# A nanobody against a Chloroflexota pyridoxamine 5'-phosphate oxidase family protein

The starting design is a nanobody that lies across strands, loops and short helical stretches of its target, a pyridoxamine 5'-phosphate oxidase family protein from unclassified Chloroflexota. Nothing here is measured: all structures and effects on binding are computed.

Target sequence: MLDKLYDQVVACLAAHRTCVISVASPEGGQAALVRYRNRGLEVDCLLPRWSDVVYYLQQDPRVSLVVQEEEGRLRWLRGWGLAQIVSRPDWDGWALGNNAGATLQDLYVVVRVVLRRVDLLDEEQGWGVLGTWERSKADGA

Starting nanobody: QVQLQESGGGLVQAGGSLRLSCAVSGILVSNAEMYWYRQAPGKQRELVAIISPRGRTKYADSAKGRFTISRDNTKNTVYLQMDNLKPEDTAVYYCNAFRDLDQYWGQGTQVTVSS

Backbone model:
Amino acid sequence: MLDKLYDQVVACLAAHRTCVISVASPEGGQAALVRYRNRGLEVDCLLPRWSDVVYYLQQDPRVSLVVQEEEGRLRWLRGWGLAQIVSRPDWDGWALGNNAGATLQDLYVVVRVVLRRVDLLDEEQGWGVLGTWERSKADGA
Amino acid sequence: QVQLQESGGGLVQAGGSLRLSCAVSGILVSNAEMYWYRQAPGKQRELVAIISPRGRTKYADSAKGRFTISRDNTKNTVYLQMDNLKPEDTAVYYCNAFRDLDQYWGQGTQVTVSS
């Protein structure tokens, strides 16, 4: 396999359902715990429509994600990418609880993060990053 | 355990004012997106106002200029000041909080505006 690190990163993303997303604001970083689903390194995050994170990512789309193992092994992923609000999300893929008569699109947006760099870390295997994947400039144009 | 309790509803004549309160326990109102919704009989629940953790506010078109959402972090309470009330504002008003991955709803308070 010519891109073993890519496969490890995608497998890590696919093994989890929540992450922390953060965005810059004039008052410092804003972060939220969110549900997500991925397709490769495209990470769709579900956020409250009127949240501060959604407000600020529309002004500066540069975001970071952290995905961490919940228990035991301390293996985690840090990603950086560009965010955009998905105009016509597939709401059927998001199973959420009681919305009290409101539709999902009234309460939420889906934010797609296209990851451009990912660090994979395992603190039990020593210091530093196990590997860094970066999107090629030829692919990113 | 998160609980939201609305109060301050009642009967008021058109043109009058009411202030709704939502007392919150189990989470801090400064750390949640806080909402007021309303639902008239036979209609879908609709958004009225939002206050975000950073204090940004947003209003439905029907509420702009007449309603003001605010909060008191020391009392952990969210308010909806409703002025110049109209008969079409008659509804059950619900407080809602979104924190992390979850939403929480109060039981609602009835507002009735007579002409």

Residues are numbered sequentially along each chain, without an antibody numbering scheme.

The nanobody's CDR2 surrounds target W50, S51 and D52. Binder I50 and K58 rest against the tryptophan, while S52, R54 and R56 make polar contacts with the aspartate. Nearby, E33 of CDR1 touches target S51.

In CDR3, L101 lies on the strand surface formed by target T18, L33, V34 and R35. Binder F98 meets target P48 and Y108, and binder Q103 hydrogen-bonds to that tyrosine. The framework also takes part, with Y37 against target L107, and R45 and W105 against target A100.

Each mutant is built on and compared with the baseline, the best design so far.

## R56D+F98M+D100V

R56D+F98M+D100V is predicted to destabilize the complex greatly. In the baseline, binder R56 forms a salt bridge with target D52, hydrogen-bonds to the backbone of W50 and S51, and leans on Y55. An aspartate there could repel D52, while F98M takes an aromatic ring from target P48 and Y108. The mutant cannot be placed reliably, so these explanations are inferences.

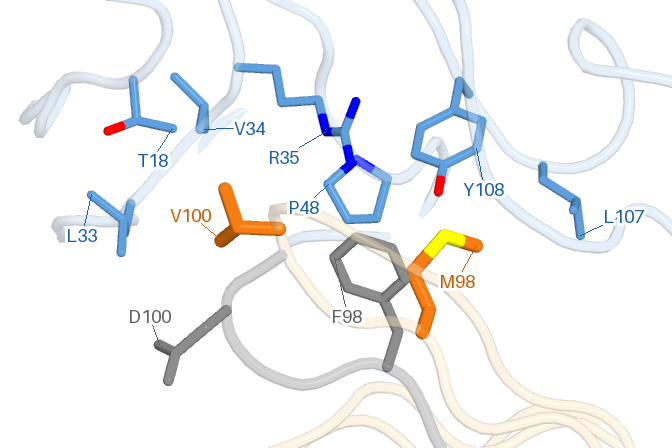
F98M and D100V near target L33, P48 and Y108, with old side chains in gray, new ones in orange and target residues in blue. Only one of the repeated predictions is pictured each time, with dashes for its possible hydrogen bonds; the text goes by what most predictions agree on, which may be fewer bonds.

## E33A

E33A is expected to hurt. The binder's glutamate sits against target S51, and alanine may be too short to fill that space. With no dependable model of the mutant complex, the cause remains uncertain.

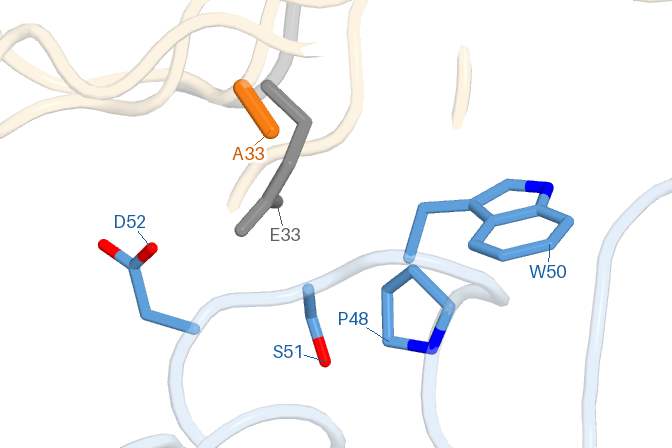
E33A beside target P48, W50, S51 and D52.

## F98L+L101N+Q103R

F98L+L101N+Q103R brings a large predicted loss, and the binding geometry becomes uncertain. CDR3 gives up the ring beside target P48, the hydrophobic side chain on the strands and the glutamine that bonds to target Y108. Any of these could matter, and their shares cannot be separated.

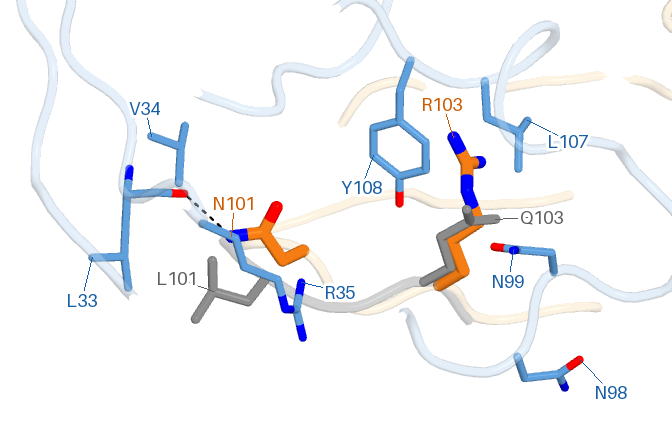
L101N and Q103R with target L33, V34, R35, L107 and Y108.

## L101E

L101E alone is predicted to destabilize the complex severely. The binder's leucine nestles against target T18, L33, V34 and R35, with a backbone hydrogen bond to R35. Glutamate might seem a partner for that arginine, but no convincing bound arrangement emerges. A likely reason is the cost of stripping water from a charged group on a largely nonpolar patch.

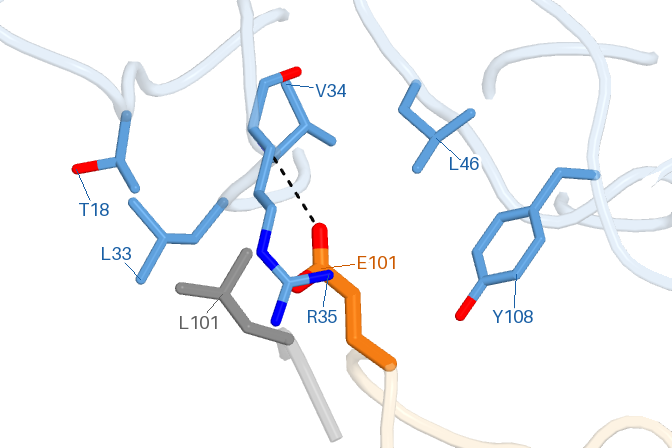
L101E facing target T18, L33, V34 and R35.

## R54A

R54A gives a predicted gain and becomes the baseline. The CDR2 arginine touches target E27, Q30 and D52 and forms a salt bridge with E27. Alanine keeps only the backbone hydrogen bond to D52. The lost contacts do not explain the gain, though an exposed salt bridge may not repay the cost of immobilizing a long side chain.

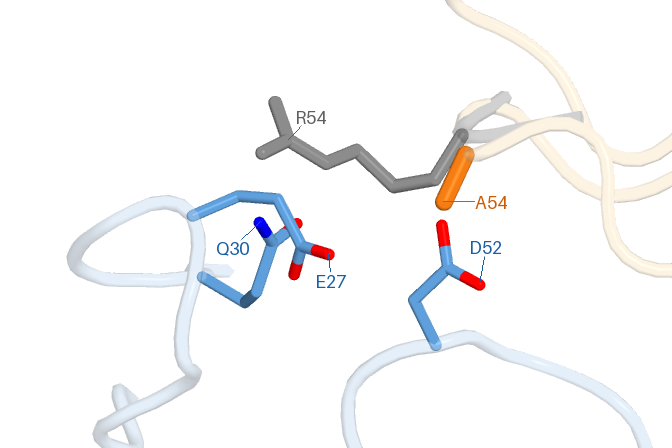
R54A near target E27, Q30 and D52.

## A54S

A54S leaves predicted stability essentially unchanged. The binder's serine retains the backbone hydrogen bond to target D52 and adds another through its hydroxyl. That new bond may simply replace one with water. Alanine stays in the baseline.

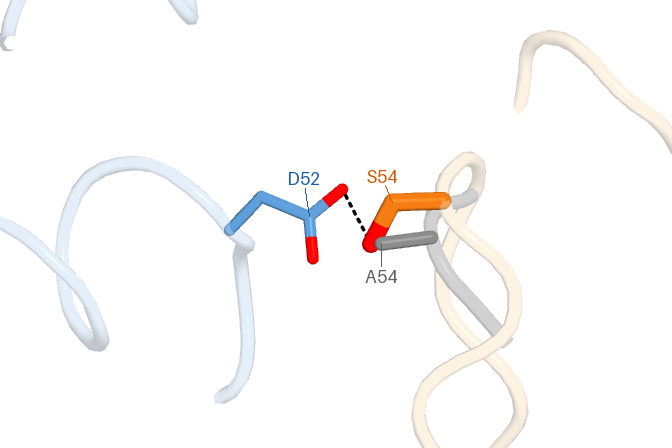
A54S next to target D52.

## I50F+R56N+D100Y

The combination I50F+R56N+D100Y is a predicted loss. Binder F50 reaches target S51 as well as W50, while Y100, like the aspartate before it, only grazes target L33. Binder N56 hydrogen-bonds to target D52 and Y56, but lacks the arginine's salt bridge and its bonds to the target backbone.

Elsewhere, binder A54 loses its bond to D52, and framework L47 and W105 gain contacts with target R49 and L107, respectively. The added contacts apparently fail to offset the disrupted polar network.

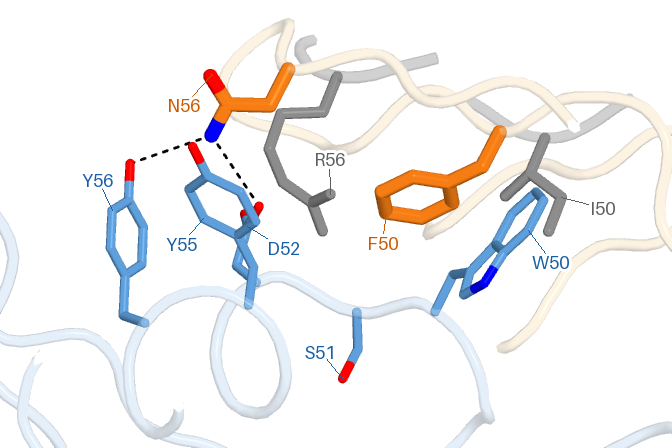
R56N and I50F among target W50, S51, D52, Y55 and Y56.

## Y35M+R56K+D100Q

Y35M+R56K+D100Q is expected to hurt binding. The nanobody settles in a different orientation, where its K56 finds no lasting partner despite keeping the positive charge. Binder M35 meets target T103 and L107, whereas the tyrosine only brushes P48, and binder Q100 skims target R35 and L96. Lysine may be unable to reproduce arginine's spread of hydrogen bonds, although any of these mutations could drive the shift.

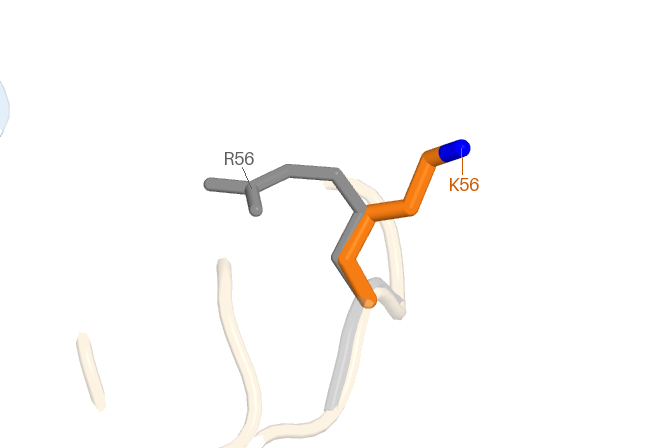
R56K, with the old binder laid onto the new pose and no target residue close enough to be drawn.

## L101F

L101F is predicted to destabilize the complex. Phenylalanine keeps the leucine's contacts with target L33, V34 and R35, including the backbone hydrogen bond, and reaches T18, which leucine does not in this baseline. Binder Q103 also gains contact with target L107. The contacts thus offer no clear cause, though a flat ring may fit less comfortably than a branched chain.

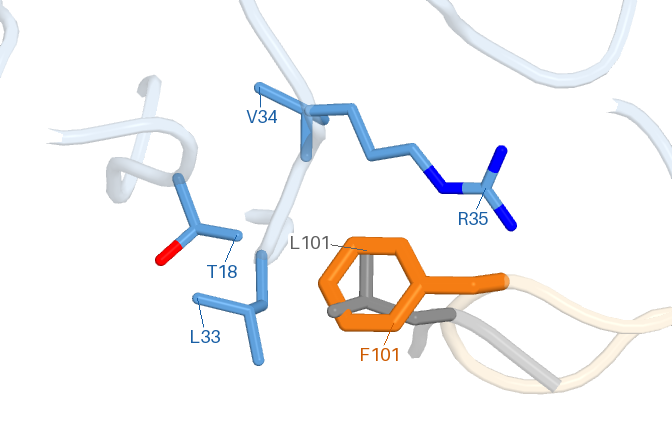
L101F against target T18, L33, V34 and R35.

## R56Y

A predicted loss follows from R56Y. The binder's tyrosine makes a hydrogen bond to target Y56, replacing the arginine's whole network with W50, S51, D52 and Y55. Because this mutation stands alone, it supports the inference that arginine's charge and hydrogen-bond donors suit this site.

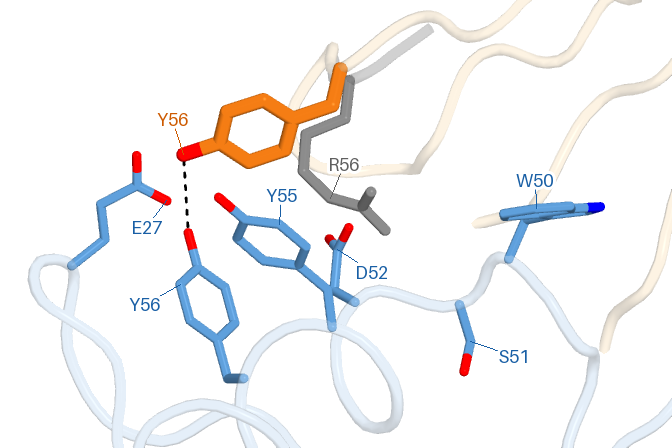
R56Y with target W50, S51, D52, Y55 and Y56.

## L101E on the R54A baseline

With R54A in place, L101E is again expected to hurt badly. The leucine's fit against target L33, V34 and R35 gives way to a complex with no well-defined geometry. The change in CDR2 evidently does not make this CDR3 site tolerant of a carboxylate.

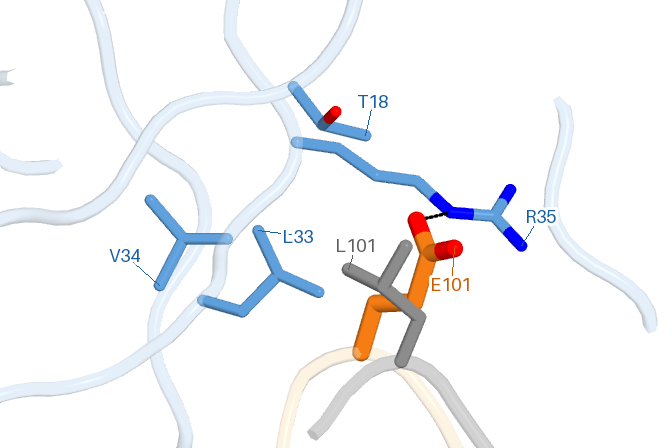
L101E beside target T18, L33, V34 and R35.

## K58W

K58W is predicted to be about neutral and is not kept. Lysine and tryptophan both lie against target W50. The hydrocarbon stem of the binder's lysine may already supply what this contact needs, leaving little for a larger ring to add.

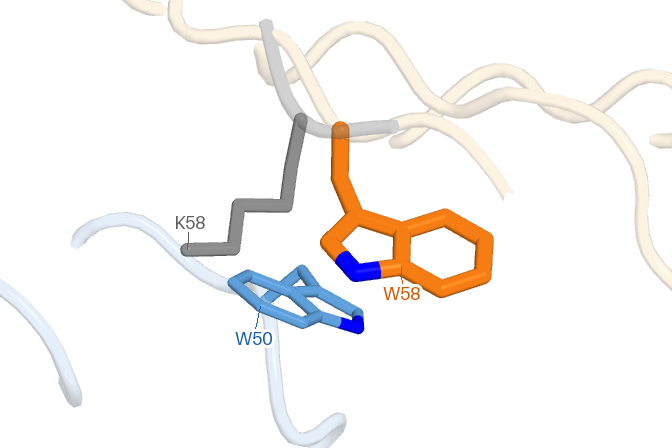
K58W alongside target W50.

## R56W+K58W+D100I

For R56W+K58W+D100I, the predicted loss is large, and the nanobody has no trustworthy placement. K58W alone is neutral, and binder D100 lies at the fringe of the interface. Suspicion therefore falls on R56W, which removes the charge paired with target D52, though crowding between the new tryptophans is also possible.

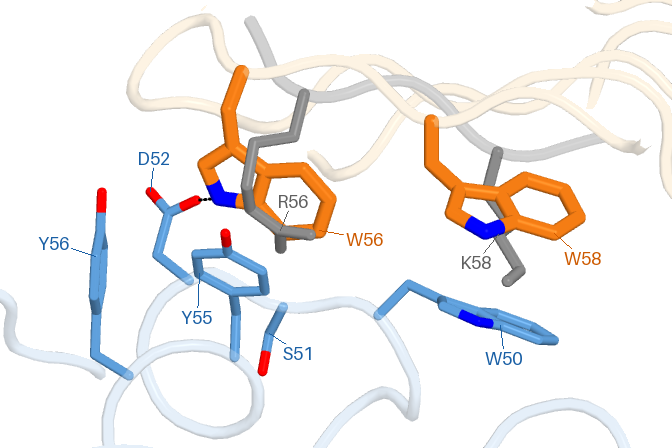
R56W and K58W near target W50, S51, D52 and Y55.

## Q103F

Q103F is predicted to stabilize the complex and joins R54A in the baseline. Before this mutation, the binder's glutamine makes only glancing contact with target L107 and Y108. Phenylalanine sits against both and against P48, while framework W105 gains contacts with target A102 and L107. Proline, leucine and tyrosine offer a hydrophobic surface that plausibly suits a ring better than an amide.

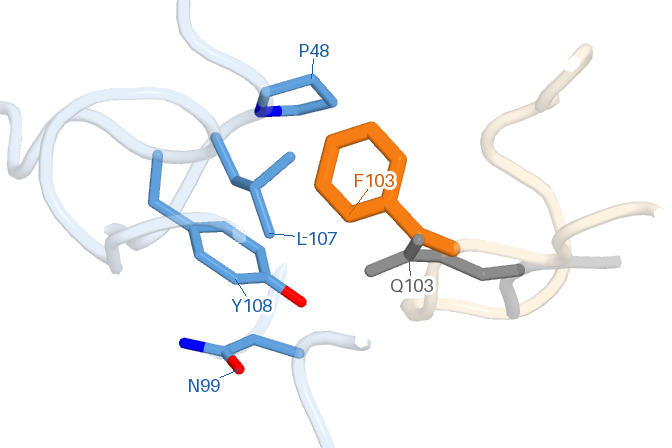
Q103F with target P48, N99, L107 and Y108.

## S52T+R99Y+D100L

S52T+R99Y+D100L is expected to help, and all three mutations enter the baseline. Binder T52 preserves the hydrogen bond to target D52 and adds close contact with it, consistent with the extra methyl group. Binder position 99 has no persistent target contact before or after, and L100 only brushes target L33. Threonine makes the most visible difference, but cannot be credited separately.

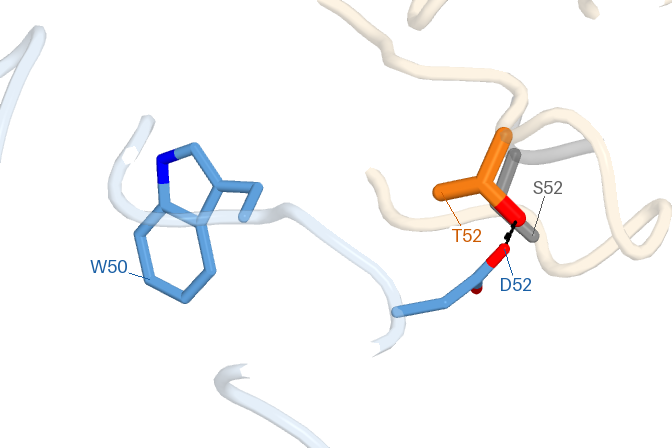
S52T beside target W50 and D52.

## P53S+L100Y+L101V

P53S+L100Y+L101V produces a predicted loss. Binder V101 still meets target L33, V34 and R35, but loses T18 and the backbone hydrogen bond to R35. Binder Y100 makes fuller contact with L33. In CDR2, position 53 remains marginal, yet neighboring A54 loses its backbone bond to target D52. Valine's shorter reach and a loop loosened by the removal of proline could both contribute.

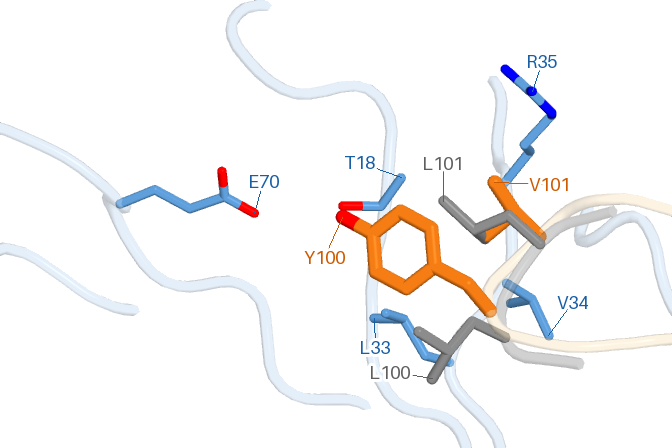
L101V and L100Y near target T18, L33, V34 and R35.

## R56Y+L100I+F103I

R56Y+L100I+F103I is predicted to destabilize the complex sharply, leaving its geometry unresolved. The binder loses both the arginine paired with target D52 and the ring against target P48, L107 and Y108, while L100I alters only a faint contact. R56Y is unfavorable alone, and disturbing another patch may compound the damage.

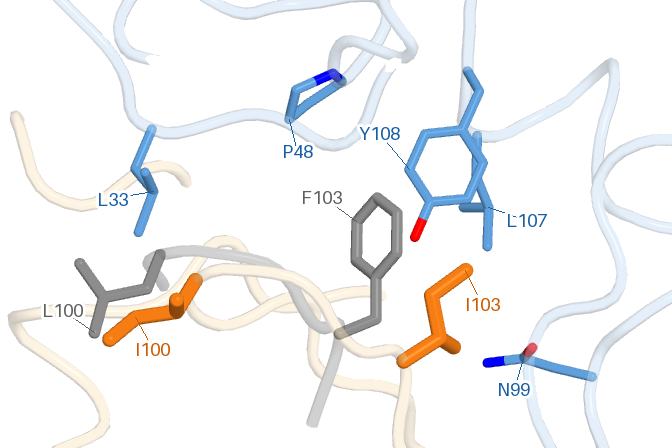
F103I and L100I with target L33, P48, L107 and Y108.

## L101Y

L101Y is expected to hurt, so leucine stays. The binder's tyrosine touches the same target residues, T18, L33, V34 and R35, and retains the backbone hydrogen bond. The contacts do not account for the result, but it echoes L101F and suggests that aromatic rings fit this site less well.

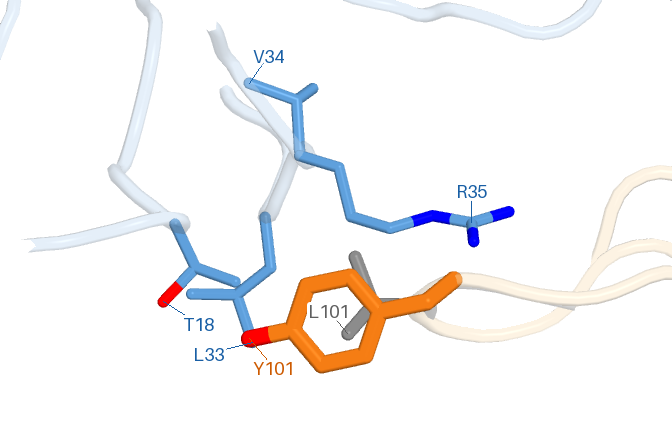
L101Y against target T18, L33, V34 and R35.

## The final design

The best design overall is S52T+R54A+R99Y+D100L+Q103F. It represents a large predicted gain over the start, and its interface is modelled with moderate confidence.

Final nanobody: QVQLQESGGGLVQAGGSLRLSCAVSGILVSNAEMYWYRQAPGKQRELVAIITPAGRTKYADSAKGRFTISRDNTKNTVYLQMDNLKPEDTAVYYCNAFYLLDFYWGQGTQVTVSS

In this complex, binder Y35 and L47 join I50 and K58 around target W50, and binder D102 forms a salt bridge with target R35. Binder R56 keeps its salt bridge with D52 and its contact with Y55, although its bonds to the target backbone no longer appear.

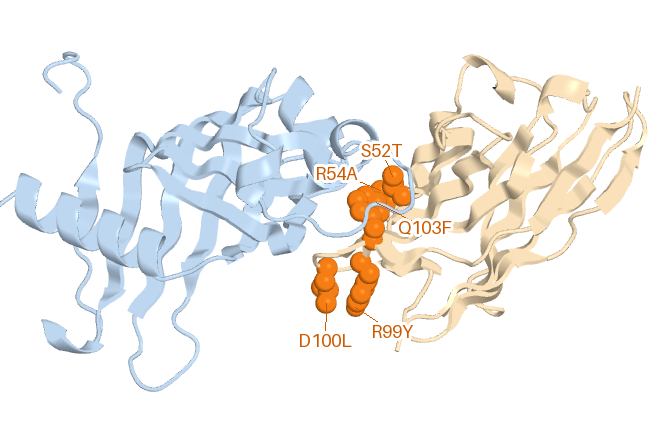
The whole final complex, with the target in pale blue, the binder in pale orange and side chains that differ from the start as orange spheres.

## What this target wants from a binder

Around target D52, the predictions favor arginine at binder position 56 and a small residue, alanine or serine, at 54. A hydroxyl at binder position 52 completes this polar cluster. Close by, binder E33 is preferred to alanine, and either lysine or tryptophan at 58 serves against target W50.

In CDR3, the predictions favor hydrophobic side chains of particular shapes: leucine at 101 on the target's strands, and phenylalanine at 103 against target P48, L107 and Y108, with binder F98, Y37 and W105 around that patch. Binder Y99 and L100 belong to a favorable combination, but their individual value is unknown.

The changes to avoid are glutamate above all at binder position 101, aromatic rings at that same position, and replacement of R56, which accompanies a predicted loss in every mutant that includes it. Added bulk or an extra hydrogen bond does not by itself improve predicted binding.